Side-chain variants of a minibinder against a Croceicoccus CHRD domain-containing protein

The surface that the binder covered on the CHRD domain-containing protein from Croceicoccus was made mostly of beta strands. It displayed several methionines, along with leucine and tryptophan, among polar and positively charged side chains. The binder was a helical miniprotein of 69 residues that rested its first two helices on this surface. None of the designs was made or assayed, and both the structures and the effects on binding are predictions.

Target sequence: MPAKADGHSQMLMTGLLGANEVPEGDPDGRGQFMGWVKDGQLCYRLMVNKIDAATMAHIHTAPAGANGPVAVPLEAPATGKAEGCADVDADLLAAMLASPADYYVNVHNAEYPGGAVRGQLMMHGM

Starting binder sequence: SLEEEIFKLLHQIFEVAEEVTDKDFLTYKKLMARMFKAKTAKEKRKIVKKMKKILKRGKAAQAARIAAQ

In silico complex, binder last:
């Protein structure tokens, strides 16, 4: 991932847990998300394990403890991993970088259609 | 630099985070939140030291899993 080789690139990260879902998701489930900006897109890696096969993944707009609308659809990590780049409106991308705690990543599956694992975004970098 | 060290460390932990114990995963999540809120290099270096311990355990767990396959 060349962004870290140049140093100081902004990176959005979170760890996902079932206890963070409302209502609570998979108590055994785990996930992690890493995202960065490339050519105006949000590129990312999303991994999950200890959940039944993922069916959907999203970034949503809401603070911890609340649910909110889909902000960015993500590729579902059906095999446990998803990587890709999402087109994101420039204003939305700026908002996520400015206030990452108001956004969360979650992953859905058949057992937890409202969400199996969730984490609020955090930003590292300049 | 410290910020470059932190970026490298977070990327490395990302690669092994699924391998660690439930306790270490929860600790890692809390340390990440503390790192992104930390205001001094001293605080950040303390968190880095703790994260490196989790990284070492995650790498060991990953190696053990691969060896058992």
């Amino acid at each position: 991932m060349p962004a870290k080789a140049d140093g100081h690139s902004q990176m959005l990260m979170t760890g996902l847990l079932g206890a963070n879902e409302v209502p609570e998701g998979d108590p055994d489930g785990r996930g992690q998300f890493m995202g960065w900006v490339k050519d105006g897109q949000l590129c990312y890696r999303l991994m999950v394990n200890k959940i039944d096969a993922a069916t959907m993944a999203h970034i949503h707009t809401a603070p911890a403890g609340a649910n909110g609308p889909v902000a960015v659809p993500l590729e579902a990590p059906a095999t446990g991993k998803a990587e890709g780049c999402a087109d994101v409106d420039a204003d939305l991308l700026a908002a996520m970088l400015a206030s990452p705690a108001d956004y969360y990543v979650n992953v859905h599956n058949a057992e937890y259609p409202g969400g199996a694992v969730r984490g609020q975004l955090m930003m590292h970098g300049m | 630099s410290l910020e470059e060290e932190i970026f490298k460390l977070l990327h490395q932990i990302f690669e092994v985070a699924e391998e660690v114990t439930d306790k270490d995963f929860l600790t890692y999540k809390k340390l990440m939140a503390r790192m992104f809120k930390a205001k001094t290099a001293k605080e950040k270096r303390k968190i880095v030291k703790k994260m490196k311990k989790i990284l070492k355990r995650g790498k060991a767990a990953q190696a053990a899993r691969i060896a058992a396959q």

Each round introduced one or two mutations into the parent, meaning the best design up to that point, and compared the variant with it. Mutations always refer to the binder, and target residues are identified as such.

Round 1 tested L10S in helix 1, where the leucine lay against target M13 and H124. The mutation was predicted to diminish binding sharply, and the starting design remained the parent. The variant could not be placed reliably on the target. Serine is small and polar, so it probably failed to supply the nonpolar surface that leucine offered to the methionine.

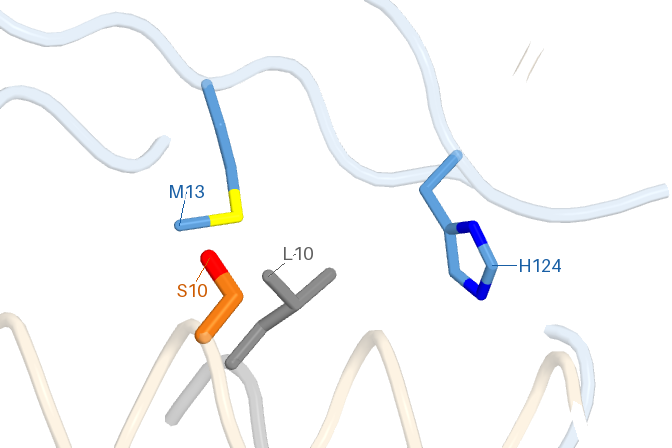
L10S overlaid on the parent's pose near target M13 and H124, with the old side chain in gray, the new one in orange and target residues in blue. In every panel, a dashed line is a polar contact in that particular model; the text follows the consensus of the predictions, so the two can differ.

Round 2 combined F14Q and K29R. In helix 1, F14 contacted target Q32, F33, M34, R45 and M47, while K29 in helix 2 lay along target G15 and L17 and hydrogen-bonded to the glycine's backbone. The pair was predicted to diminish binding and was dropped. No dependable model of the complex emerged. Losing a broadly engaged aromatic ring was a plausible cause, although the two mutations could not be separated.

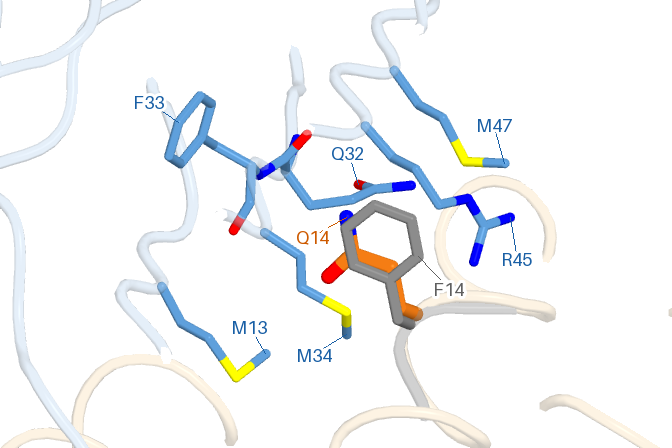
F14Q on the parent's pose, among target M13, Q32, F33, M34, R45 and M47.

In round 3, F14S alone replaced the ring that sat against target M34, M47 and their neighbors. Predicted binding was greatly diminished, and the variant had no well-defined position on the target. This single mutation showed that position 14 mattered in its own right, presumably because serine could not cover the methionines as phenylalanine did.

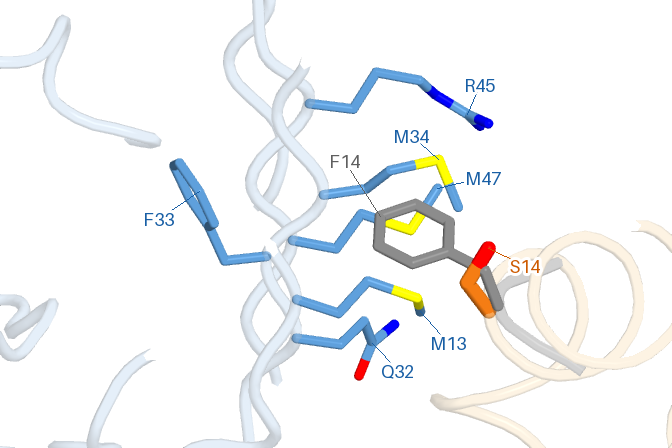
F14S on the parent's pose, with target M13, Q32, F33, M34, R45 and M47.

Round 4 made L26V in helix 2, at a leucine that only grazed target L17. Binding was predicted to stay about the same, so the parent was kept. Valine grazed the same residue, and elsewhere binder F7 picked up a contact with target G7. Position 26 seemed too peripheral for this exchange of nonpolar side chains to matter.

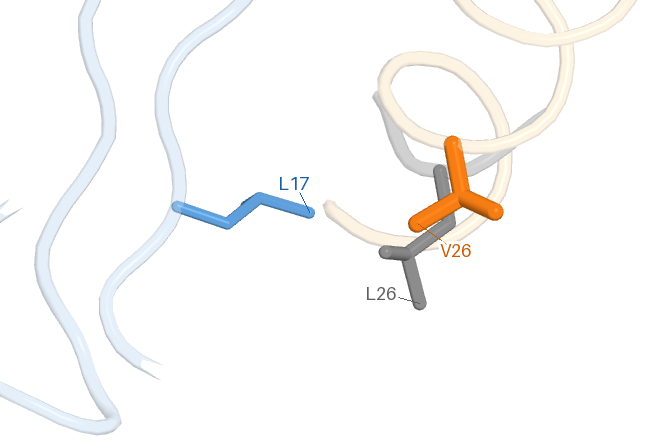
L26V beside target L17.

Round 5 paired E15Y with E19Q in helix 1. E15 formed a salt bridge with target R45, whereas E19 had no lasting contact with the target. Together the mutations were predicted to diminish binding severely, and they left the binding geometry uncertain. Both removed a negative charge. Loss of the salt bridge was the more obvious explanation, but neither mutation was tested alone.

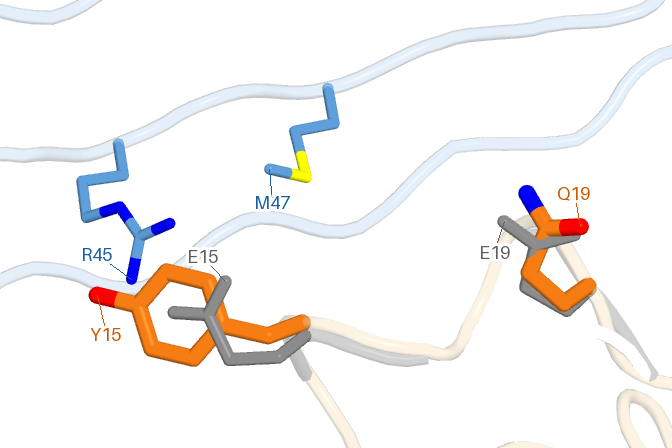
E15Y and E19Q on the parent's pose, near target R45 and M47.

Round 6 introduced V20E and F25E. V20, in the loop between the first two helices, made a backbone hydrogen bond to target R30, and F25 in helix 2 rested on target L17 and R30. The prediction was for much diminished binding, with no reliable placement of the binder. Although glutamate can pair with arginine, any such attraction apparently did not make up for the nonpolar side chains that were removed.

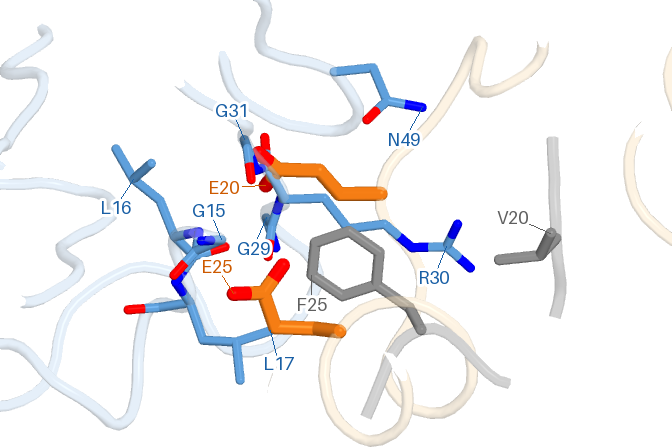
V20E and F25E on the parent's pose, with target residues including L17, R30 and N49.

Round 7 brought together F14A and Y28F. F14 occupied the patch around target M34 and M47, and Y28 in helix 2 just brushed target M13. This variant was predicted to diminish binding strongly and gave no trustworthy complex. The result agreed with F14S in suggesting that a small side chain could not stand in for the ring, while the effect of Y28F remained unknown.

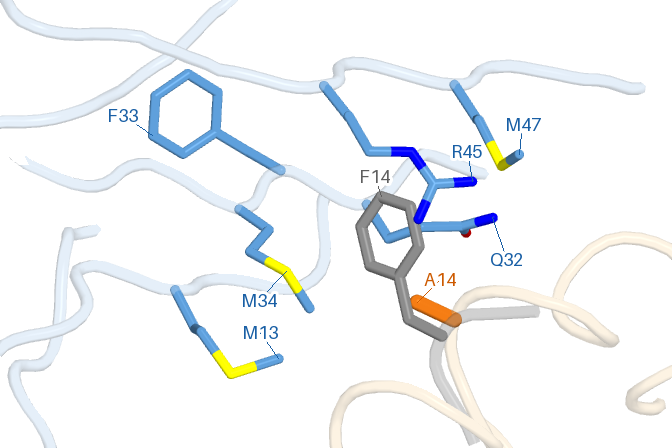
F14A on the parent's pose, facing target M13, Q32, F33, M34, R45 and M47.

Round 8 examined F25D by itself, changing the ring that lay on target L17 and R30. It was predicted to diminish binding by a wide margin, and the new contacts could not be established. The likely reason was that the site needed a broad nonpolar face against the leucine and along the arginine side chain, which a short, charged aspartate could not provide.

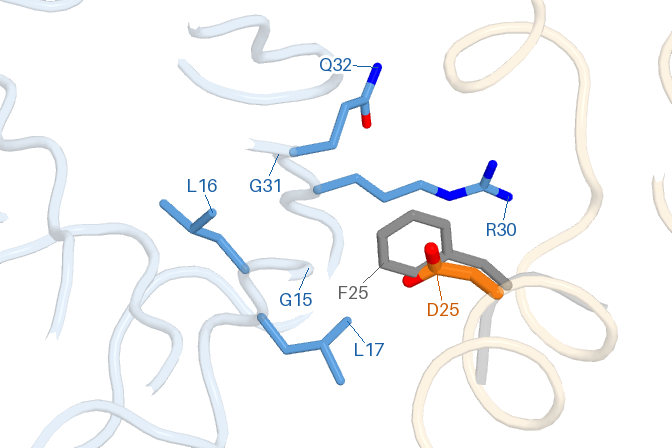
F25D on the parent's pose, near target G15, L16, L17, R30, G31 and Q32.

In round 9, I6M accompanied F14I. Both sites were in helix 1, with I6 against target H124 and F14 against the patch that included target M34 and M47. Predicted binding was heavily diminished, and no convincing bound arrangement was found. I6M may have contributed, but the result suggested that nonpolar character alone was insufficient at position 14, where a branched isoleucine would lack the reach and flatness of phenylalanine.

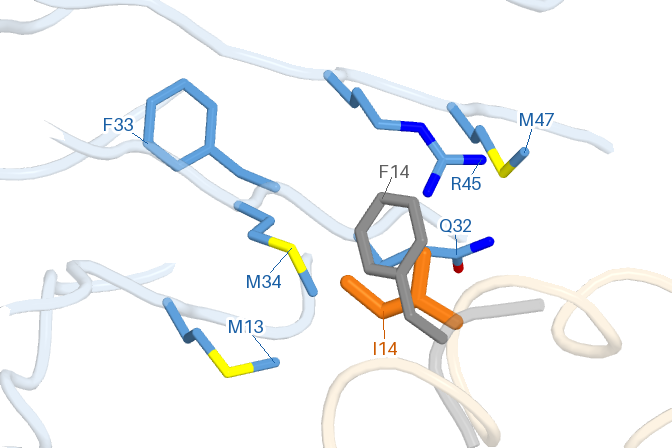
F14I on the parent's pose, beside target M13, Q32, F33, M34, R45 and M47.

Round 10 tested A17Q with F25E. A17, near the end of helix 1, made a backbone hydrogen bond to target R30, the arginine that F25 covered along with target L17. The combination was predicted to diminish binding greatly, and the binder's position was unresolved. Every variant with an acid at position 25 had fared similarly, so loss of the ring could account for the result without implicating A17Q.

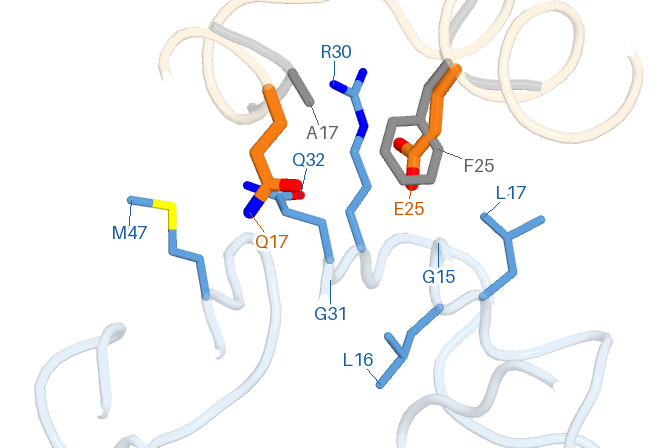
A17Q and F25E on the parent's pose, with target residues including L17, R30, Q32 and M47.

Round 11 altered adjacent residues in helix 2 through M32T and A33P. M32 contacted target M13, T14 and M122, and A33 lay at the edge of target M122. These mutations were predicted to diminish binding steeply, with no dependable set of new contacts. Threonine may have been too short to reach the target methionines, and proline may have distorted the helix because it cannot donate a backbone hydrogen bond.

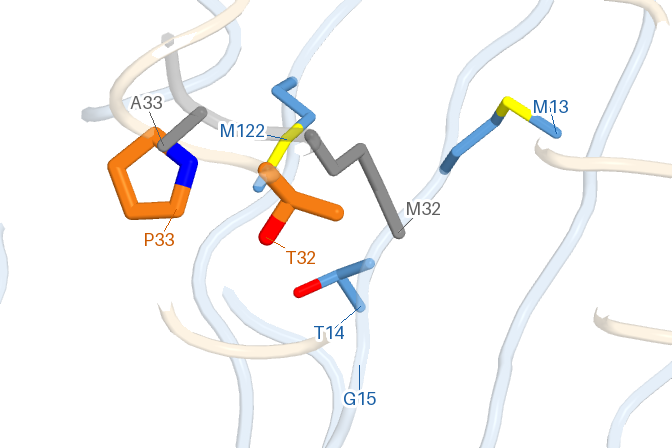
M32T and A33P with target M13, T14, G15 and M122.

Round 12 enlarged an aromatic residue in helix 1 with F7W, where the phenylalanine touched target M11. Predicted binding was essentially unchanged, and the mutation was not kept. Tryptophan hydrogen-bonded to the backbone of target K4 and A5 and lay against those residues as well as target S9, M11 and H124. The added contacts brought no evident benefit, perhaps because most involved the target's N-terminal segment, which may be flexible.

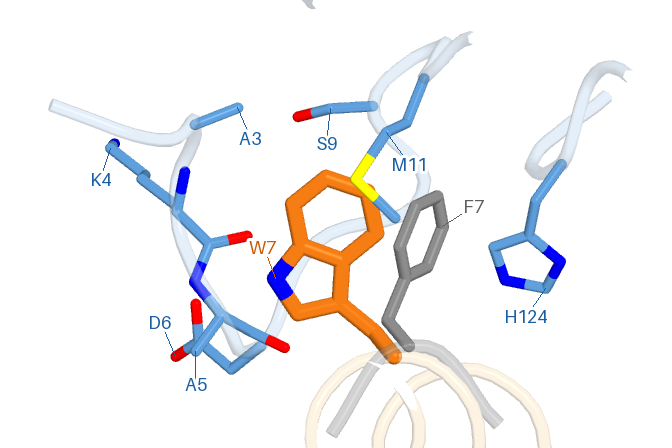
F7W with target residues including K4, A5, S9, M11 and H124.

Round 13 combined L10I, at the leucine touching target M13 and H124, with E15H, at the glutamate paired with target R45. The outcome was a large predicted drop in binding, and the complex could not be modelled with confidence. Histidine, like tyrosine before it, removed the negative charge facing the arginine. That was a plausible cause, though the different branching of isoleucine could also have played a part.

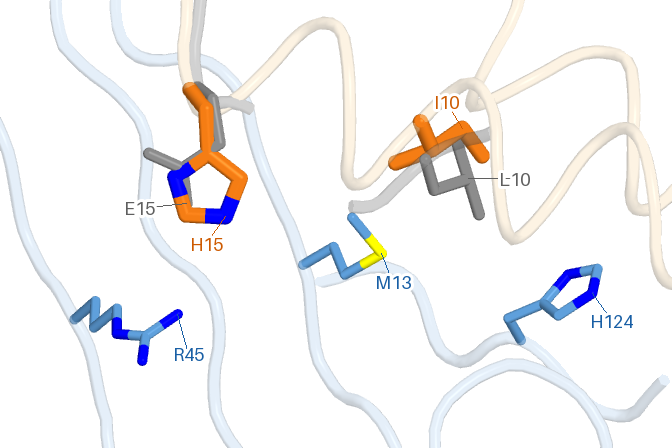
L10I and E15H with target M13, R45 and H124.

Round 14 made E15D, shortening the acid that paired with target R45 by one methylene group. This mutation was predicted to boost binding greatly, and the variant became the parent. D15 kept the salt bridge, while binder H11 gained hydrogen bonds to target H8 and R45 and a contact with target W36. Binder F14 lost contact with target F33, as did binder M32 with target M122. The shorter acid may have held the arginine and helix 1 in an arrangement that let H11 engage more fully.

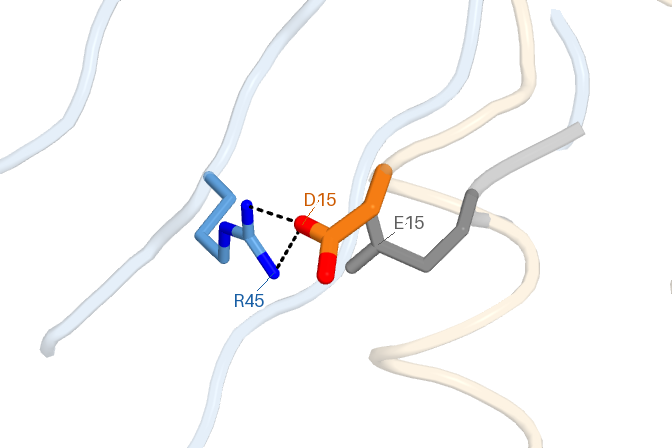
E15D beside target R45.

Round 15 added F7Y and L10V to the parent carrying D15. In that design, F7 contacted target H8, S9, Q10, M11 and H124, and L10 contacted target M11 and M13. The pair was predicted to leave binding about level and was not carried forward. Y7 touched only target H8 and M11, while V10 kept both methionine contacts and added target M34. Position 10 thus appeared to accept a smaller side chain that stayed nonpolar, at least alongside Y7 and D15.

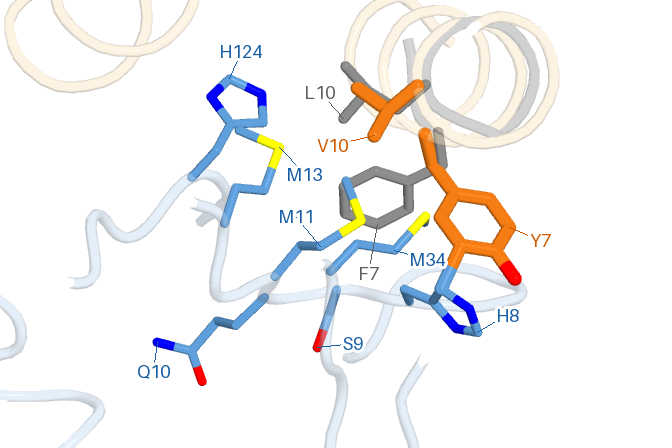
F7Y and L10V with target residues including H8, M11, M13 and M34.

Round 16 tested E18I at the end of helix 1, where the glutamate made only glancing contact with target R30, M47 and N49. It was predicted to diminish binding sharply, so E18 was retained. Isoleucine settled against all three residues and made a backbone hydrogen bond to target R30. Binder F14 and M32 regained target F33 and M122, respectively, and binder Y28 hydrogen-bonded to target Q32, but binder F7 lost target H8, S9 and H124. These contacts did not readily explain the result. One possibility was the cost of removing a negative charge near a basic part of the target.

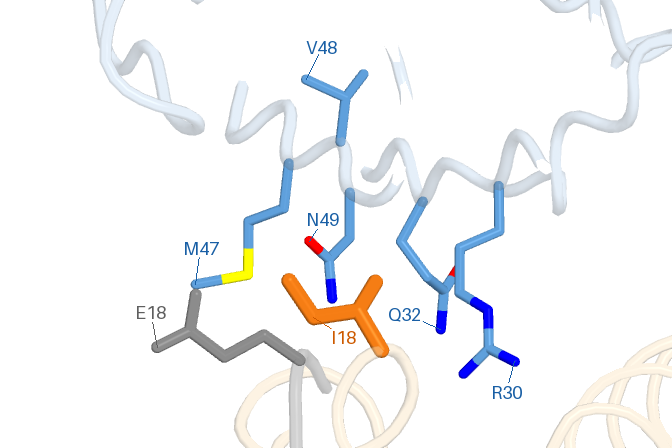
E18I with target R30, Q32, M47, V48 and N49.

Round 17 placed K44F in helix 3, at a lysine that scarcely reached target H124. Little change in binding was predicted, and the parent stood. The phenylalanine lay against target H124 and M126. Binder L2 also reached target M126, binder M32 regained target M122, and binder H11 added a backbone hydrogen bond to target R45, whereas binder E3 lost its hydrogen bond to target H124. Extra packing at the target's C-terminal end seemed either to be worth little or to be offset by that loss.

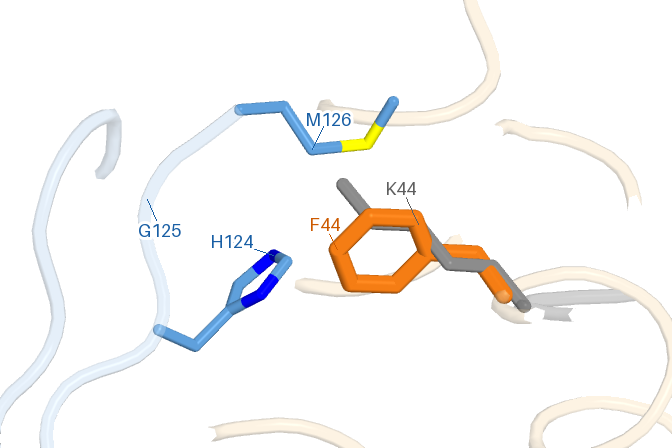
K44F with target H124, G125 and M126.

Round 18 combined F7V and A17L. F7 spanned target H8 through M11 and also touched target H124, while A17 contacted target M47 and made its backbone hydrogen bond to target R30. The pair was predicted to boost binding, and both mutations were kept. V7 held on to target H8 and M11, and the new leucine preserved the alanine's contacts while extending to target Q32. Binder H11 and E18 gained backbone hydrogen bonds to target R45 and R30, respectively, and binder M32 reached target Q32. Contacts were lost between binder F25 and target G15 and between binder F36 and target M122. Fuller packing at position 17 was a reasonable explanation, but neither mutation could be credited separately.

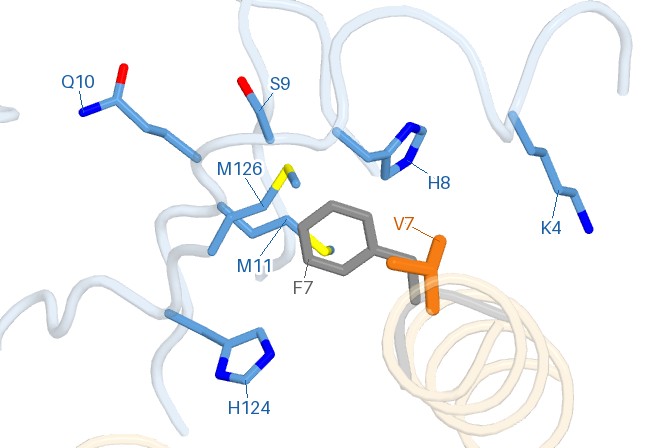
F7V with target residues including H8, S9, Q10, M11 and H124.

The best design overall was the round 18 variant, which carried F7V, E15D and A17L. Together these mutations were predicted to boost binding greatly over the starting design, and the interface was modelled with confidence.

Final binder sequence: SLEEEIVKLLHQIFDVLEEVTDKDFLTYKKLMARMFKAKTAKEKRKIVKKMKKILKRGKAAQAARIAAQ

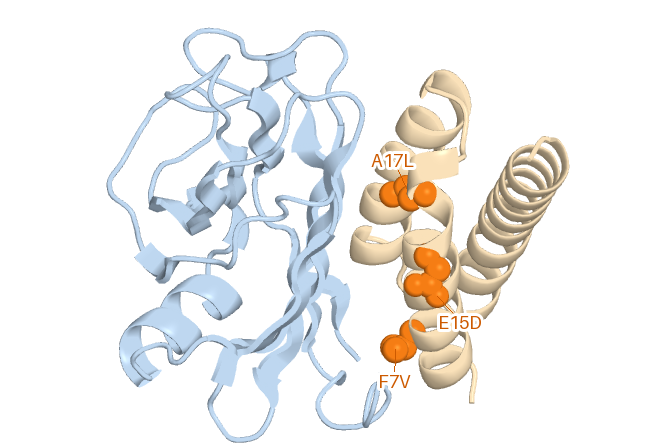
The whole final complex, with the target in pale blue, the binder in pale orange and the side chains changed by F7V, E15D and A17L as orange spheres.

Taken together, the predictions favored a binder that laid nonpolar side chains across the target's strands and set acids beside its basic residues. Phenylalanine was favored at binder position 14, over target M34 and M47, and at position 25, against target L17 and R30. Position 10 suited a nonpolar residue next to target M13. At position 15, aspartate was strongly preferred to glutamate as the partner of target R45, with binder H11 hydrogen-bonding nearby. Binder D22, which was never varied, paired with target R30 and K50, and backbone hydrogen bonds around the end of helix 1 also held that arginine. Valine at position 7 and leucine at position 17 were favored as a pair.

The predictions argued against small, polar or branched replacements for binder F14, acids at position 25, serine at position 10 and isoleucine in place of E18. Variants that lost the charge at position 15, or that combined threonine at 32 with proline at 33, were also disfavored, although that evidence came only from paired mutations. Larger aromatic residues reaching toward the ends of the target chain added contacts without improving predicted binding.